# Engineering a nanobody against a winged helix-turn-helix protein

A phenylalanine, last in a run of aromatic residues, ends the chain of the target, a winged helix-turn-helix domain-containing protein from Bacteroidota.

Target sequence: MNKKSIGTNAGIIWNLLNNNQRWNIKQLCKNSGLSEKEVYSAIGWLARENKIEIEKSSDGDEDFYLVIEYYF

Starting nanobody: EVQLVESGGGLVQAGGFLRLSCELRGSASKVYLEAWFRQAPGKEREFVAGMDFNGNTQEFVKGRFTISRDNAKSTVYLQMSSLKPEDTAIYFCARVDVTYDGGVFTPKTYWGRGTQVTVSS

Structure prediction before any mutation:
């Protein structure tokens, strides 16, 4: 995993999230084919750009989603 | 060159209905987000509703305002119901075209000129 692959993986994760759904880490891994390490690194990239929201669910898991307003 | 042209604003009585239209003119990306914002005098512009290119929506005024799209007409709508004097504002449509290539996020944002909605008591 390097800087180039993290950026490419960020694009992959962004495309999954760009459907107004909440995703957990297991769903993102399954639907992207990326490892958990790769998914979290991509999430970190998107979070730095302020293009993703991270919310802790009631059972302690994390949900990831896009907020359309953040893009304007 | 992309242009957004709003229409459908006007004066309406409280409790009434109004549909705003936003026509997209020009070439545009296939990956995009569309939104309606509003701004009352002396206030900051606020998000009303948005929609991604797959048609999924996020709506701030739940139960009263609905965003939709007619791709054949290149037009986005805001259906407004149960209007209140507090909804009086200039309503703007907006679009962001997104390119995400090689780890570079490149947005291109477009705003319409706005259309006035006035809700009388």
């Amino acid at each position: 995993m390097n800087k180039k692959s993290i950026g490419t993986n960020a694009g992959i994760i962004w495309n999954l999230l760009n459907n107004n759904q909440r995703w957990n880490i297991k769903q993102l891994c399954k639907n992207s084919g990326l490892s958990e390490k790769e998914v979290y690194s991509a999430i970190g990239w998107l979070a730095r750009e302020n293009k993703i929201e991270i919310e802790k669910s009631s059972d302690g898991d994390e949900d990831f989603y896009l907020v359309i307003e953040y893009y304007f | 060159e992309v242009q957004l042209v709003e229409s459908g604003g006007g004066l309406v009585q409280a409790g009434g209905f109004l549909r705003l239209s936003c026509e997209l003119r020009g070439s545009a990306s296939k990956v995009y987000l569309e939104a309606w914002f509003r701004q009352a005098p002396g206030k900051e512009r606020e998000f009303v509703a948005g929609m991604d290119f797959n048609g999924n929506t996020q709506e701030f005024v739940k139960g009263r305002f609905t965003i939709s799209r007619d791709n054949a007409k290149s037009t986005v709508y805001l259906q407004m119901s149960s209007l209140k004097p507090e909804d009086t504002a200039i309503y703007f449509c907006a679009r962001v075209d997104v390119t995400y290539d090689g780890g570079v996020f490149t947005p291109k944002t477009y705003w319409g000129r706005g259309t006035q909605v006035t809700v009388s008591s």

Residues are numbered sequentially along each chain, not by an antibody scheme. All structures and changes in binding here come from computation, not measurement.

At the start, the target's terminal Phe72 lies among binder Leu33, Ala35, Phe37, Val96, Thr109 and Trp111. The binder's CDR2 meets the target around Asn20 and Ile68, while CDR3 reaches the helices bearing target Trp14 and Trp45. Each mutant is made from the best nanobody so far, the current lead, and compared with it.

1. Leu33→Tyr in CDR1 and Pro107→Glu in CDR3 make the modelled interaction stronger. Tyr33 keeps leucine's contacts with target Ile68 and Phe72 and exchanges Tyr71 for Tyr70. Where proline had no steady partner, Glu107 forms a salt bridge with target Lys51. Either mutation could be responsible, and both pass into the current lead.

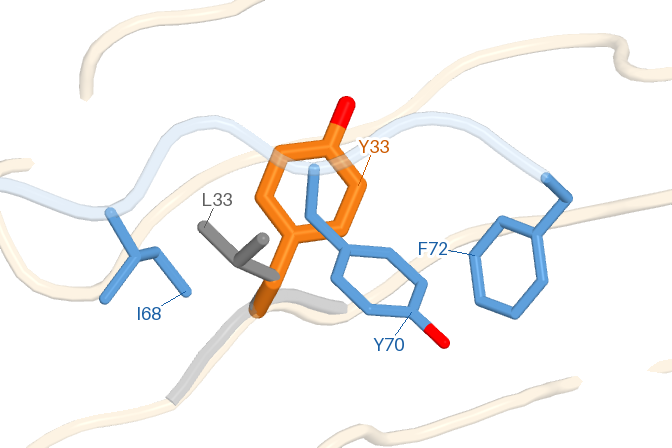
Leu33→Tyr beside target Ile68, Tyr70 and Phe72, with the old binder overlaid on the new pose, the old side chain gray, the new orange and target residues blue. Dashes in these pictures mark polar contacts in a single prediction; the description keeps to bonds found in a majority of the models.

2. With Glu34→Gln in CDR1, computed binding goes up. The mutation removes a negative charge while preserving size, but neither side chain steadily touches the target, so contacts do not explain the gain. Gln34 is carried forward.

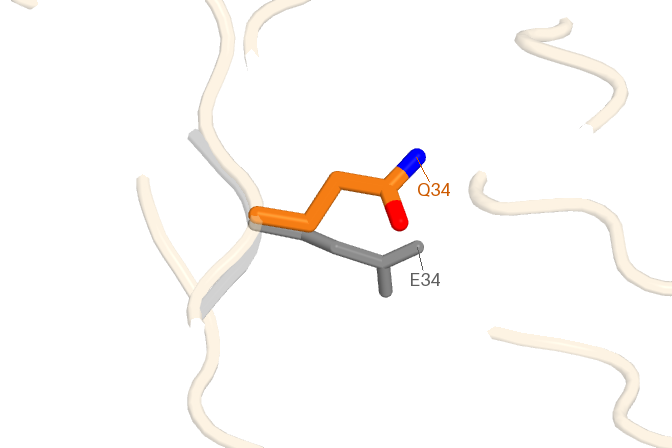
Glu34→Gln, with no target residue near enough to draw.

3. The reversions Tyr33→Leu and Glu107→Pro give a mutant predicted to bind far worse. The salt bridge to target Lys51 disappears, the pose shifts, and Leu33 returns to target Ile68, Tyr71 and Phe72. The current lead keeps Tyr33 and Glu107.

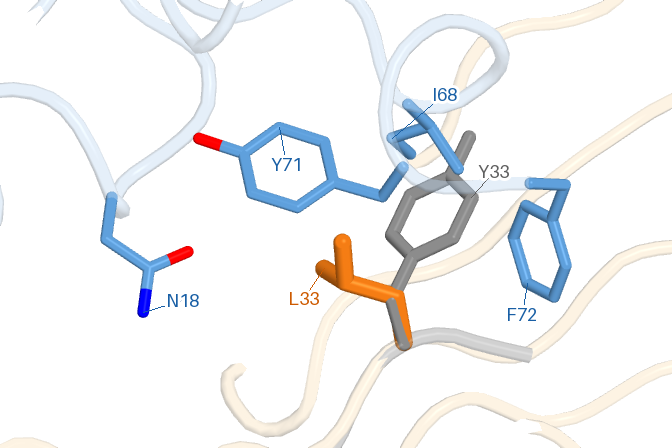
Tyr33→Leu with target Asn18, Ile68, Tyr71 and Phe72, the old binder overlaid on the new pose.

4. Tyr33→Leu alone leaves predicted affinity about the same. Leucine lies against target Tyr70 and Phe72 as tyrosine does, suggesting that either offers enough nonpolar surface. This mutant differs from the previous one only at binder position 107, which points to the removal of Glu107, and probably its salt bridge, as the cause of that large loss. The current lead is unchanged.

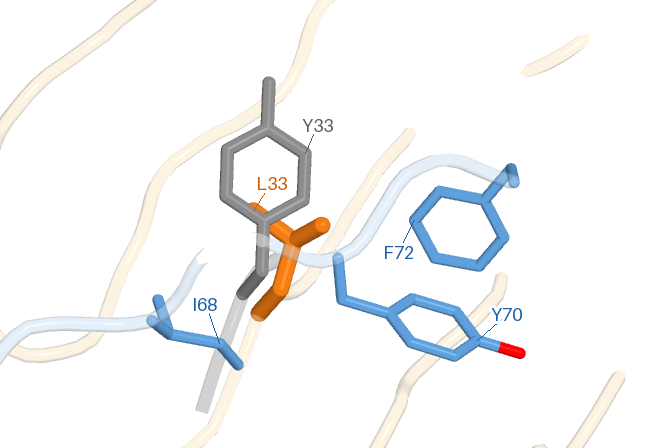
Tyr33→Leu beside target Ile68, Tyr70 and Phe72.

5. Computed binding falls steeply with Val98→Ser in CDR3. Valine rests against target Lys51 and Ile68, whereas serine touches Trp14 and hydrogen-bonds to Tyr70. Binder Phe53, which in the current lead lies along target Leu66, Val67 and Ile68, also loses Leu66 and Val67. New hydrogen bonds apparently fail to repay the lost nonpolar packing, and Val98 stays.

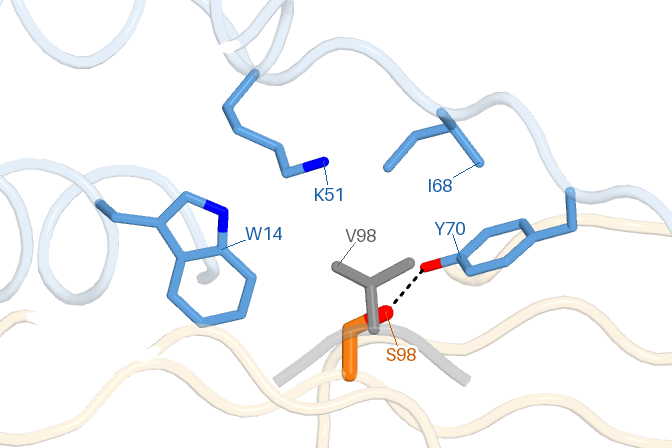
Val98→Ser among target Trp14, Lys51, Ile68 and Tyr70.

6. Val31→Tyr in CDR1 with Phe53→Ala in CDR2 lowers predicted affinity. Tyr31 still meets target Trp14 and trades contact with Asn18 for a hydrogen bond to Asn15. Ala53 gives up the target's Leu66–Ile68 stretch, and the binder settles differently. Losing the ring from that hydrophobic surface is a plausible cause, though not an isolated one. Neither mutation is kept.

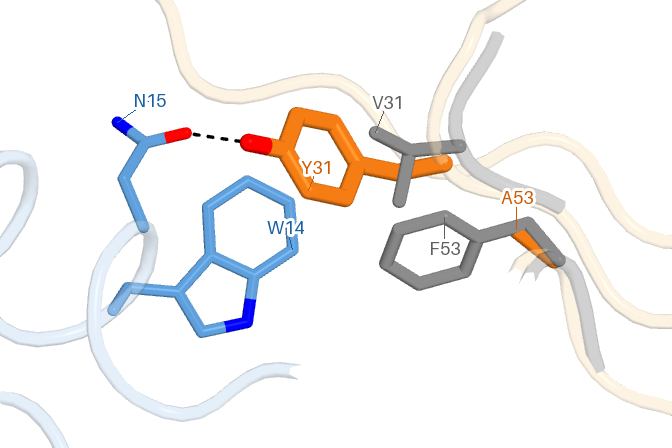
Val31→Tyr and Phe53→Ala with target Trp14 and Asn15, the old binder overlaid on the new pose.

7. Together, Asp52→Glu, Phe53→Gly and Tyr100→Met make the modelled interaction much weaker. Neither Glu52 nor Gly53 holds a contact. In CDR3, Met100 still covers target Ala10, Gly11 and Trp14, but lacks tyrosine's hydrogen bonds to Trp45 and the Gly7 backbone. The damage may come from either loop or both, and the mutant is discarded.

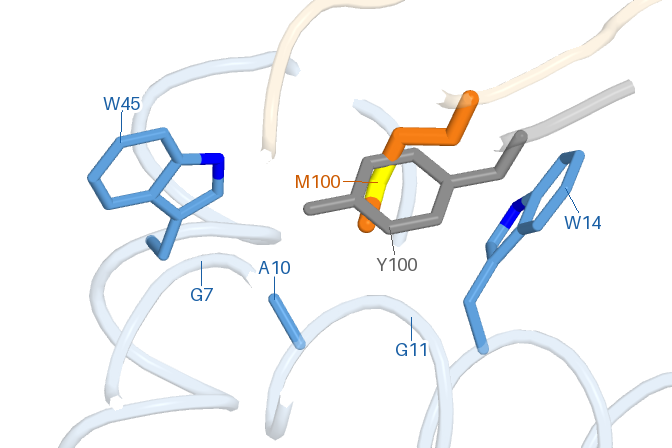
Tyr100→Met beside target Gly7, Ala10, Gly11, Trp14 and Trp45.

8. The mutant carrying Tyr32→Lys in CDR1 with Phe105→Ile and Thr109→Leu in CDR3 is predicted to bind far worse. It cannot be placed reliably on the target, so its contacts are unknown. In the current lead, which stands, Phe105 spans target Trp14, Leu46, Glu49 and Lys51, while Tyr32 and Thr109 only graze the target. The lost phenyl ring is one suspect, but the other mutations cannot be cleared.

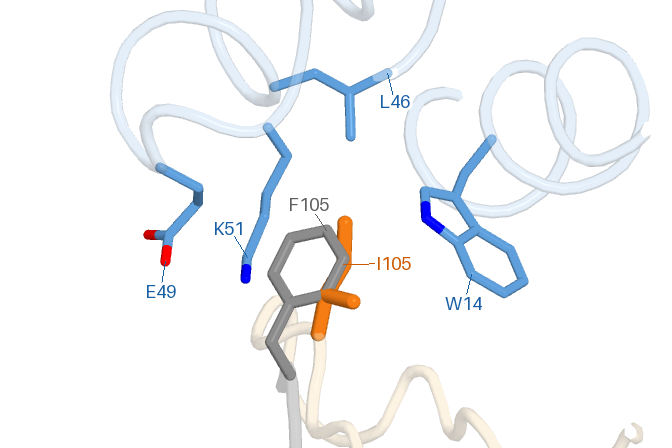
Phe105→Ile with target Trp14, Leu46, Glu49 and Lys51.

9. Predicted affinity is much lower with Tyr33→Leu, Gln58→Gly and Val98→Phe. Gly58 in CDR2 loses a marginal contact with target Tyr70. The bulkier Phe98 keeps target Ile68, leaves Lys51 and reaches Trp14 and Tyr70, while binder Phe53 and Asn54 release target Leu66. Since Leu33 alone is tolerated, crowding at position 98 or flexibility at 58 is the likelier cause. None is adopted.

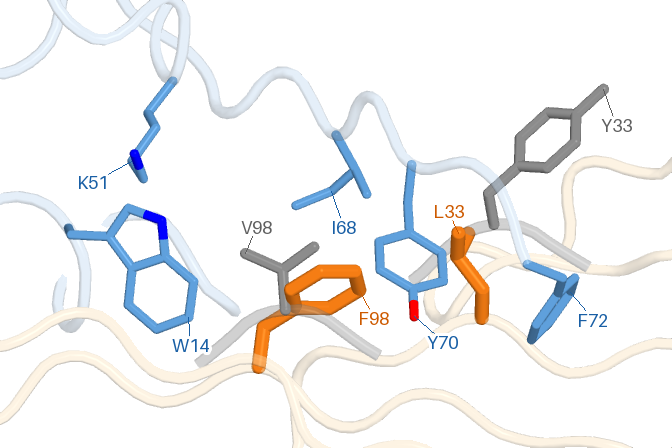
Val98→Phe and Tyr33→Leu among target Trp14, Lys51, Ile68, Tyr70 and Phe72.

10. Combining Tyr33→Leu, Phe53→Trp and Gln58→Glu leaves computed binding essentially level. Trp53 retains target Leu66 and Ile68 and adds a hydrogen bond to the Asn18 backbone, while Glu58 finds no lasting partner. A larger aromatic residue thus seems acceptable at position 53, at least in this combination. The current lead remains.

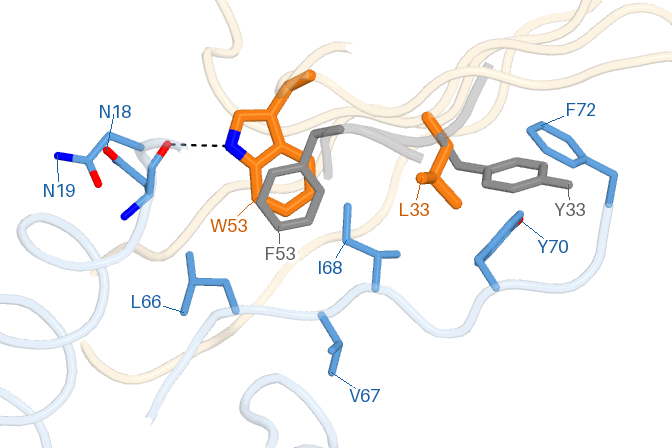
Phe53→Trp and Tyr33→Leu with target Asn18, Leu66, Val67, Ile68, Tyr70 and Phe72.

11. With Tyr33→Leu, Gln58→Lys and Gly103→Ser, the modelled interaction gets stronger. Lys58 lies against target Tyr70, which glutamine only brushed, and a long cationic side chain generally suits an aromatic ring. The backbones of binder Asp52 and Asn56 gain hydrogen bonds to the same tyrosine. Ser103 in CDR3, like glycine, scarcely reaches target Trp45. The contacts suggest Lys58 as the source, but its effect is not separated from that of Ser103. This mutant becomes the current lead.

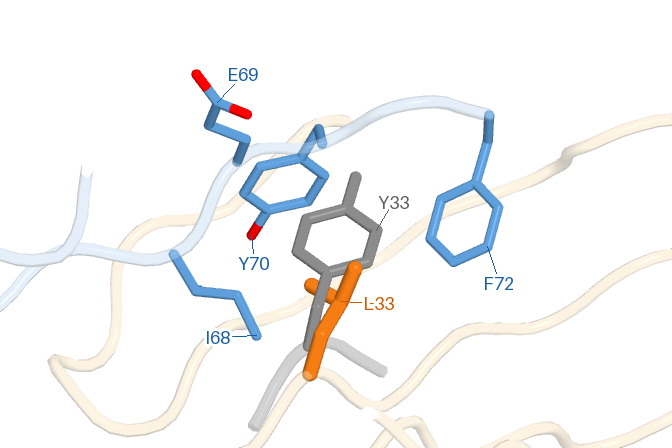
Tyr33→Leu beside target Ile68, Glu69, Tyr70 and Phe72.

12. Lys58→Ala, Val98→Lys and Phe105→Glu send computed binding down. In an altered pose, Ala58 loses target Tyr70, although Lys98 reaches it and hydrogen-bonds to the target's Glu69 backbone. Glu105 pairs with target Lys51 but abandons Trp14, Leu46 and Glu49. The new polar contacts seem not to replace the lost packing, and the mutant is set aside.

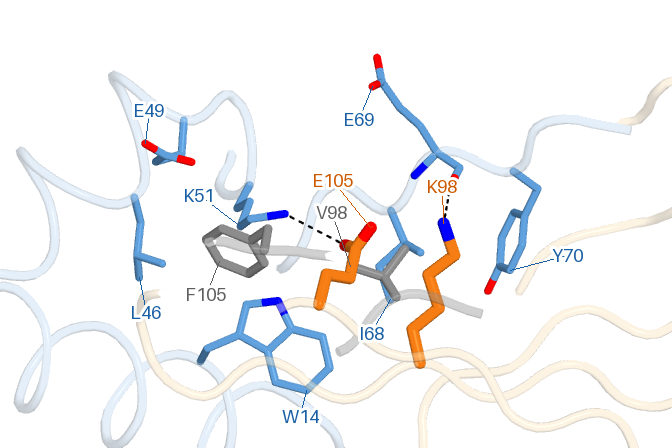
Val98→Lys and Phe105→Glu with target Trp14, Leu46, Lys51, Ile68, Glu69 and Tyr70, the old binder overlaid on the new pose.

13. Tyr32→Val is predicted to bind far worse. No dependable pose emerges, and tyrosine's glancing contact with target Ile68 does not explain so large a loss. It may instead support the shape of the binder's loops, which would also fit mutant 8. Tyr32 is retained.

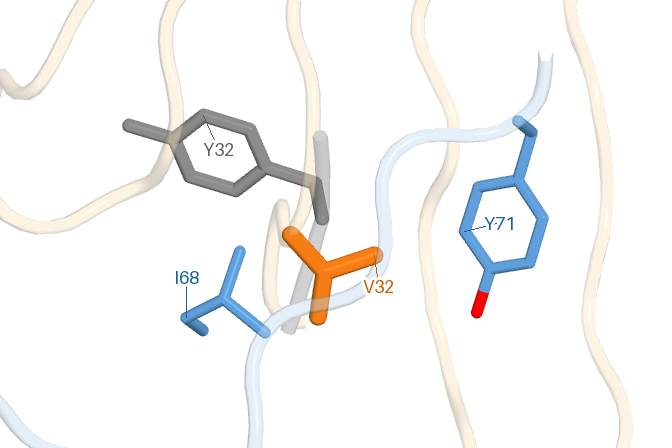
Tyr32→Val with target Ile68 and Tyr71.

14. Tyr100→His greatly weakens the modelled interaction. Tyrosine lies over target Gly7, Ala10, Gly11, Trp14 and Trp45, hydrogen-bonding to Trp45 and the Gly7 backbone. These small helix residues leave room for a flat ring. The mutant's placement is uncertain, but the shorter, more polar histidine probably cannot both cover the patch and reach those partners. Tyr100 stays.

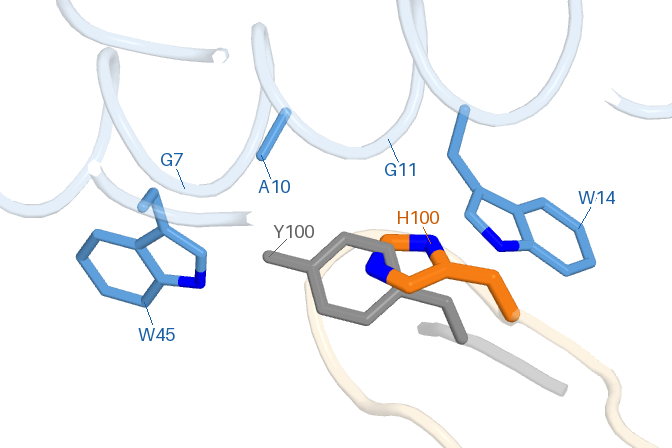
Tyr100→His with target Gly7, Ala10, Gly11, Trp14 and Trp45.

15. After Leu33→Ile, Tyr100→Asn and Phe105→Pro, predicted affinity is far lower. The model gives no trustworthy complex. Removing both CDR3 rings that meet target Trp14 is a likely reason, although isoleucine's different branching beside target Tyr70 and Phe72 cannot be judged separately. The current lead is kept.

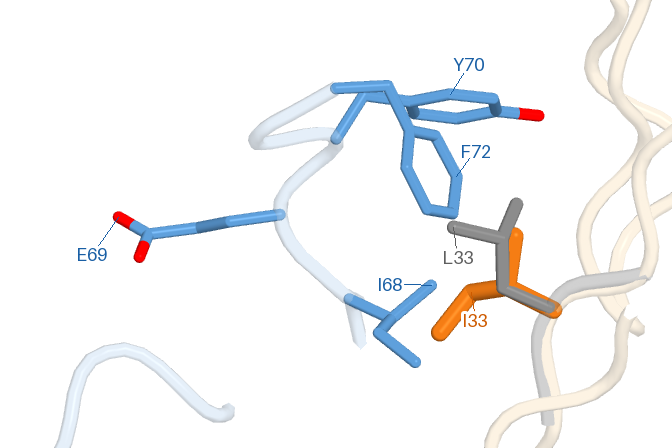
Leu33→Ile with target Ile68, Glu69, Tyr70 and Phe72, the mutant overlaid on the earlier design's pose.

16. Asp52→Asn with Gly102→Leu brings a large drop in computed binding. Aspartate sits against target Ile68 and Tyr70, whereas asparagine hydrogen-bonds to Asn18 in a displaced pose. Leu102 meets target Lys4, where glycine had skimmed Gly7 and Thr8. Binder Leu33 loses target Phe72, and binder Asn56 loses its bond to target Tyr70. Either the lost charge or the added bulk could drive the movement, and neither is kept.

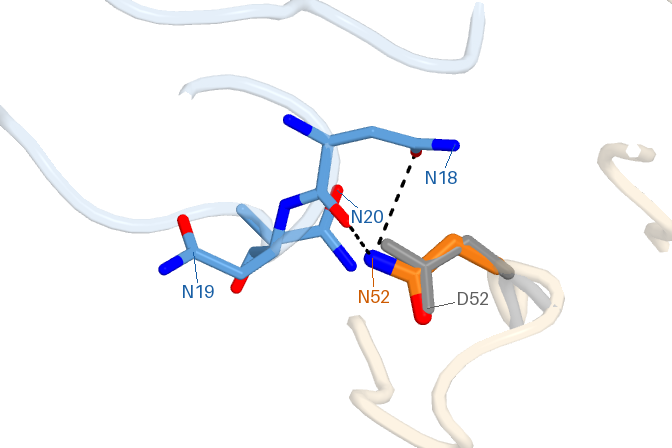
Asp52→Asn with target Asn18, Asn19 and Asn20, the old binder overlaid on the new pose.

17. Lys30→Leu, Val98→Tyr and Ser103→Gly yield a mutant predicted to bind much worse. Leu30 in CDR1 keeps target Asn18 and adds Asn19, and Gly103 remains peripheral. Tyr98 touches target Trp14 as well as Ile68, while binder Tyr100 loses its bond to target Gly7 and binder Phe105 loses target Leu46. As in mutant 9, a large ring at position 98 may disturb other contacts, though it is never tested alone. The mutant is not adopted.

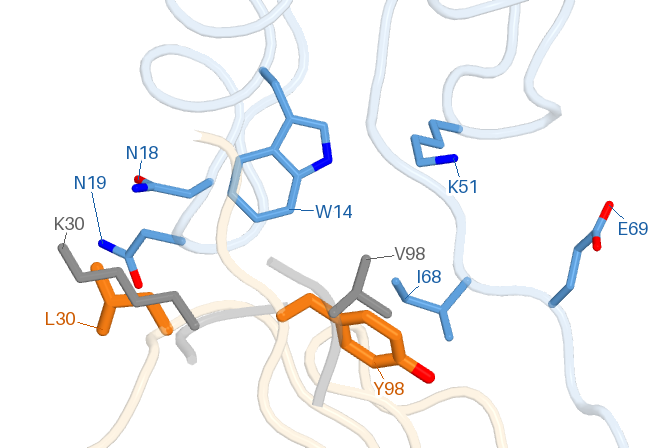
Val98→Tyr and Lys30→Leu with target Trp14, Asn18, Asn19, Lys51, Ile68 and Glu69.

The best design is mutant 11, which differs from the start by Glu34→Gln, Gln58→Lys, Gly103→Ser and Pro107→Glu. It is predicted to bind far better than the starting nanobody, with moderate confidence in the modelled interface.

Final sequence: EVQLVESGGGLVQAGGFLRLSCELRGSASKVYLQAWFRQAPGKEREFVAGMDFNGNTKEFVKGRFTISRDNAKSTVYLQMSSLKPEDTAIYFCARVDVTYDGSVFTEKTYWGRGTQVTVSS

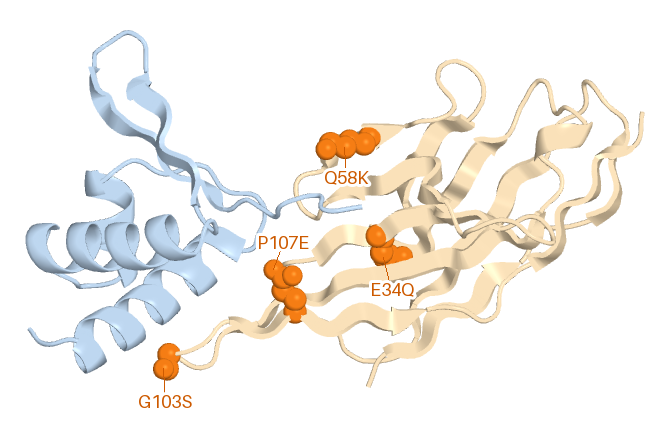
The final complex, with the target pale blue, the binder pale orange and side chains that differ from the start as orange spheres.

Against the target's helices, the predictions favor aromatic CDR3 residues: Tyr100 over target Gly11 and bonded to Trp45, and probably Phe105 beside target Trp14 and Leu46. They also favor Glu107 opposite target Lys51. Along the target's tail, they favor leucine or tyrosine at binder position 33 against Tyr70 and Phe72, and a compact Val98 against target Ile68. Evidence from combined mutations supports phenylalanine or tryptophan at binder position 53, Asp52 and Lys58 around target Tyr70, and Ser103 alongside Lys58 in the same design. Binder Tyr32 and Gln34 are preferred despite little or no contact. The predictions argue against shrinking the aromatic residues, making position 98 polar or bulky, and trading broad nonpolar packing for new polar contacts.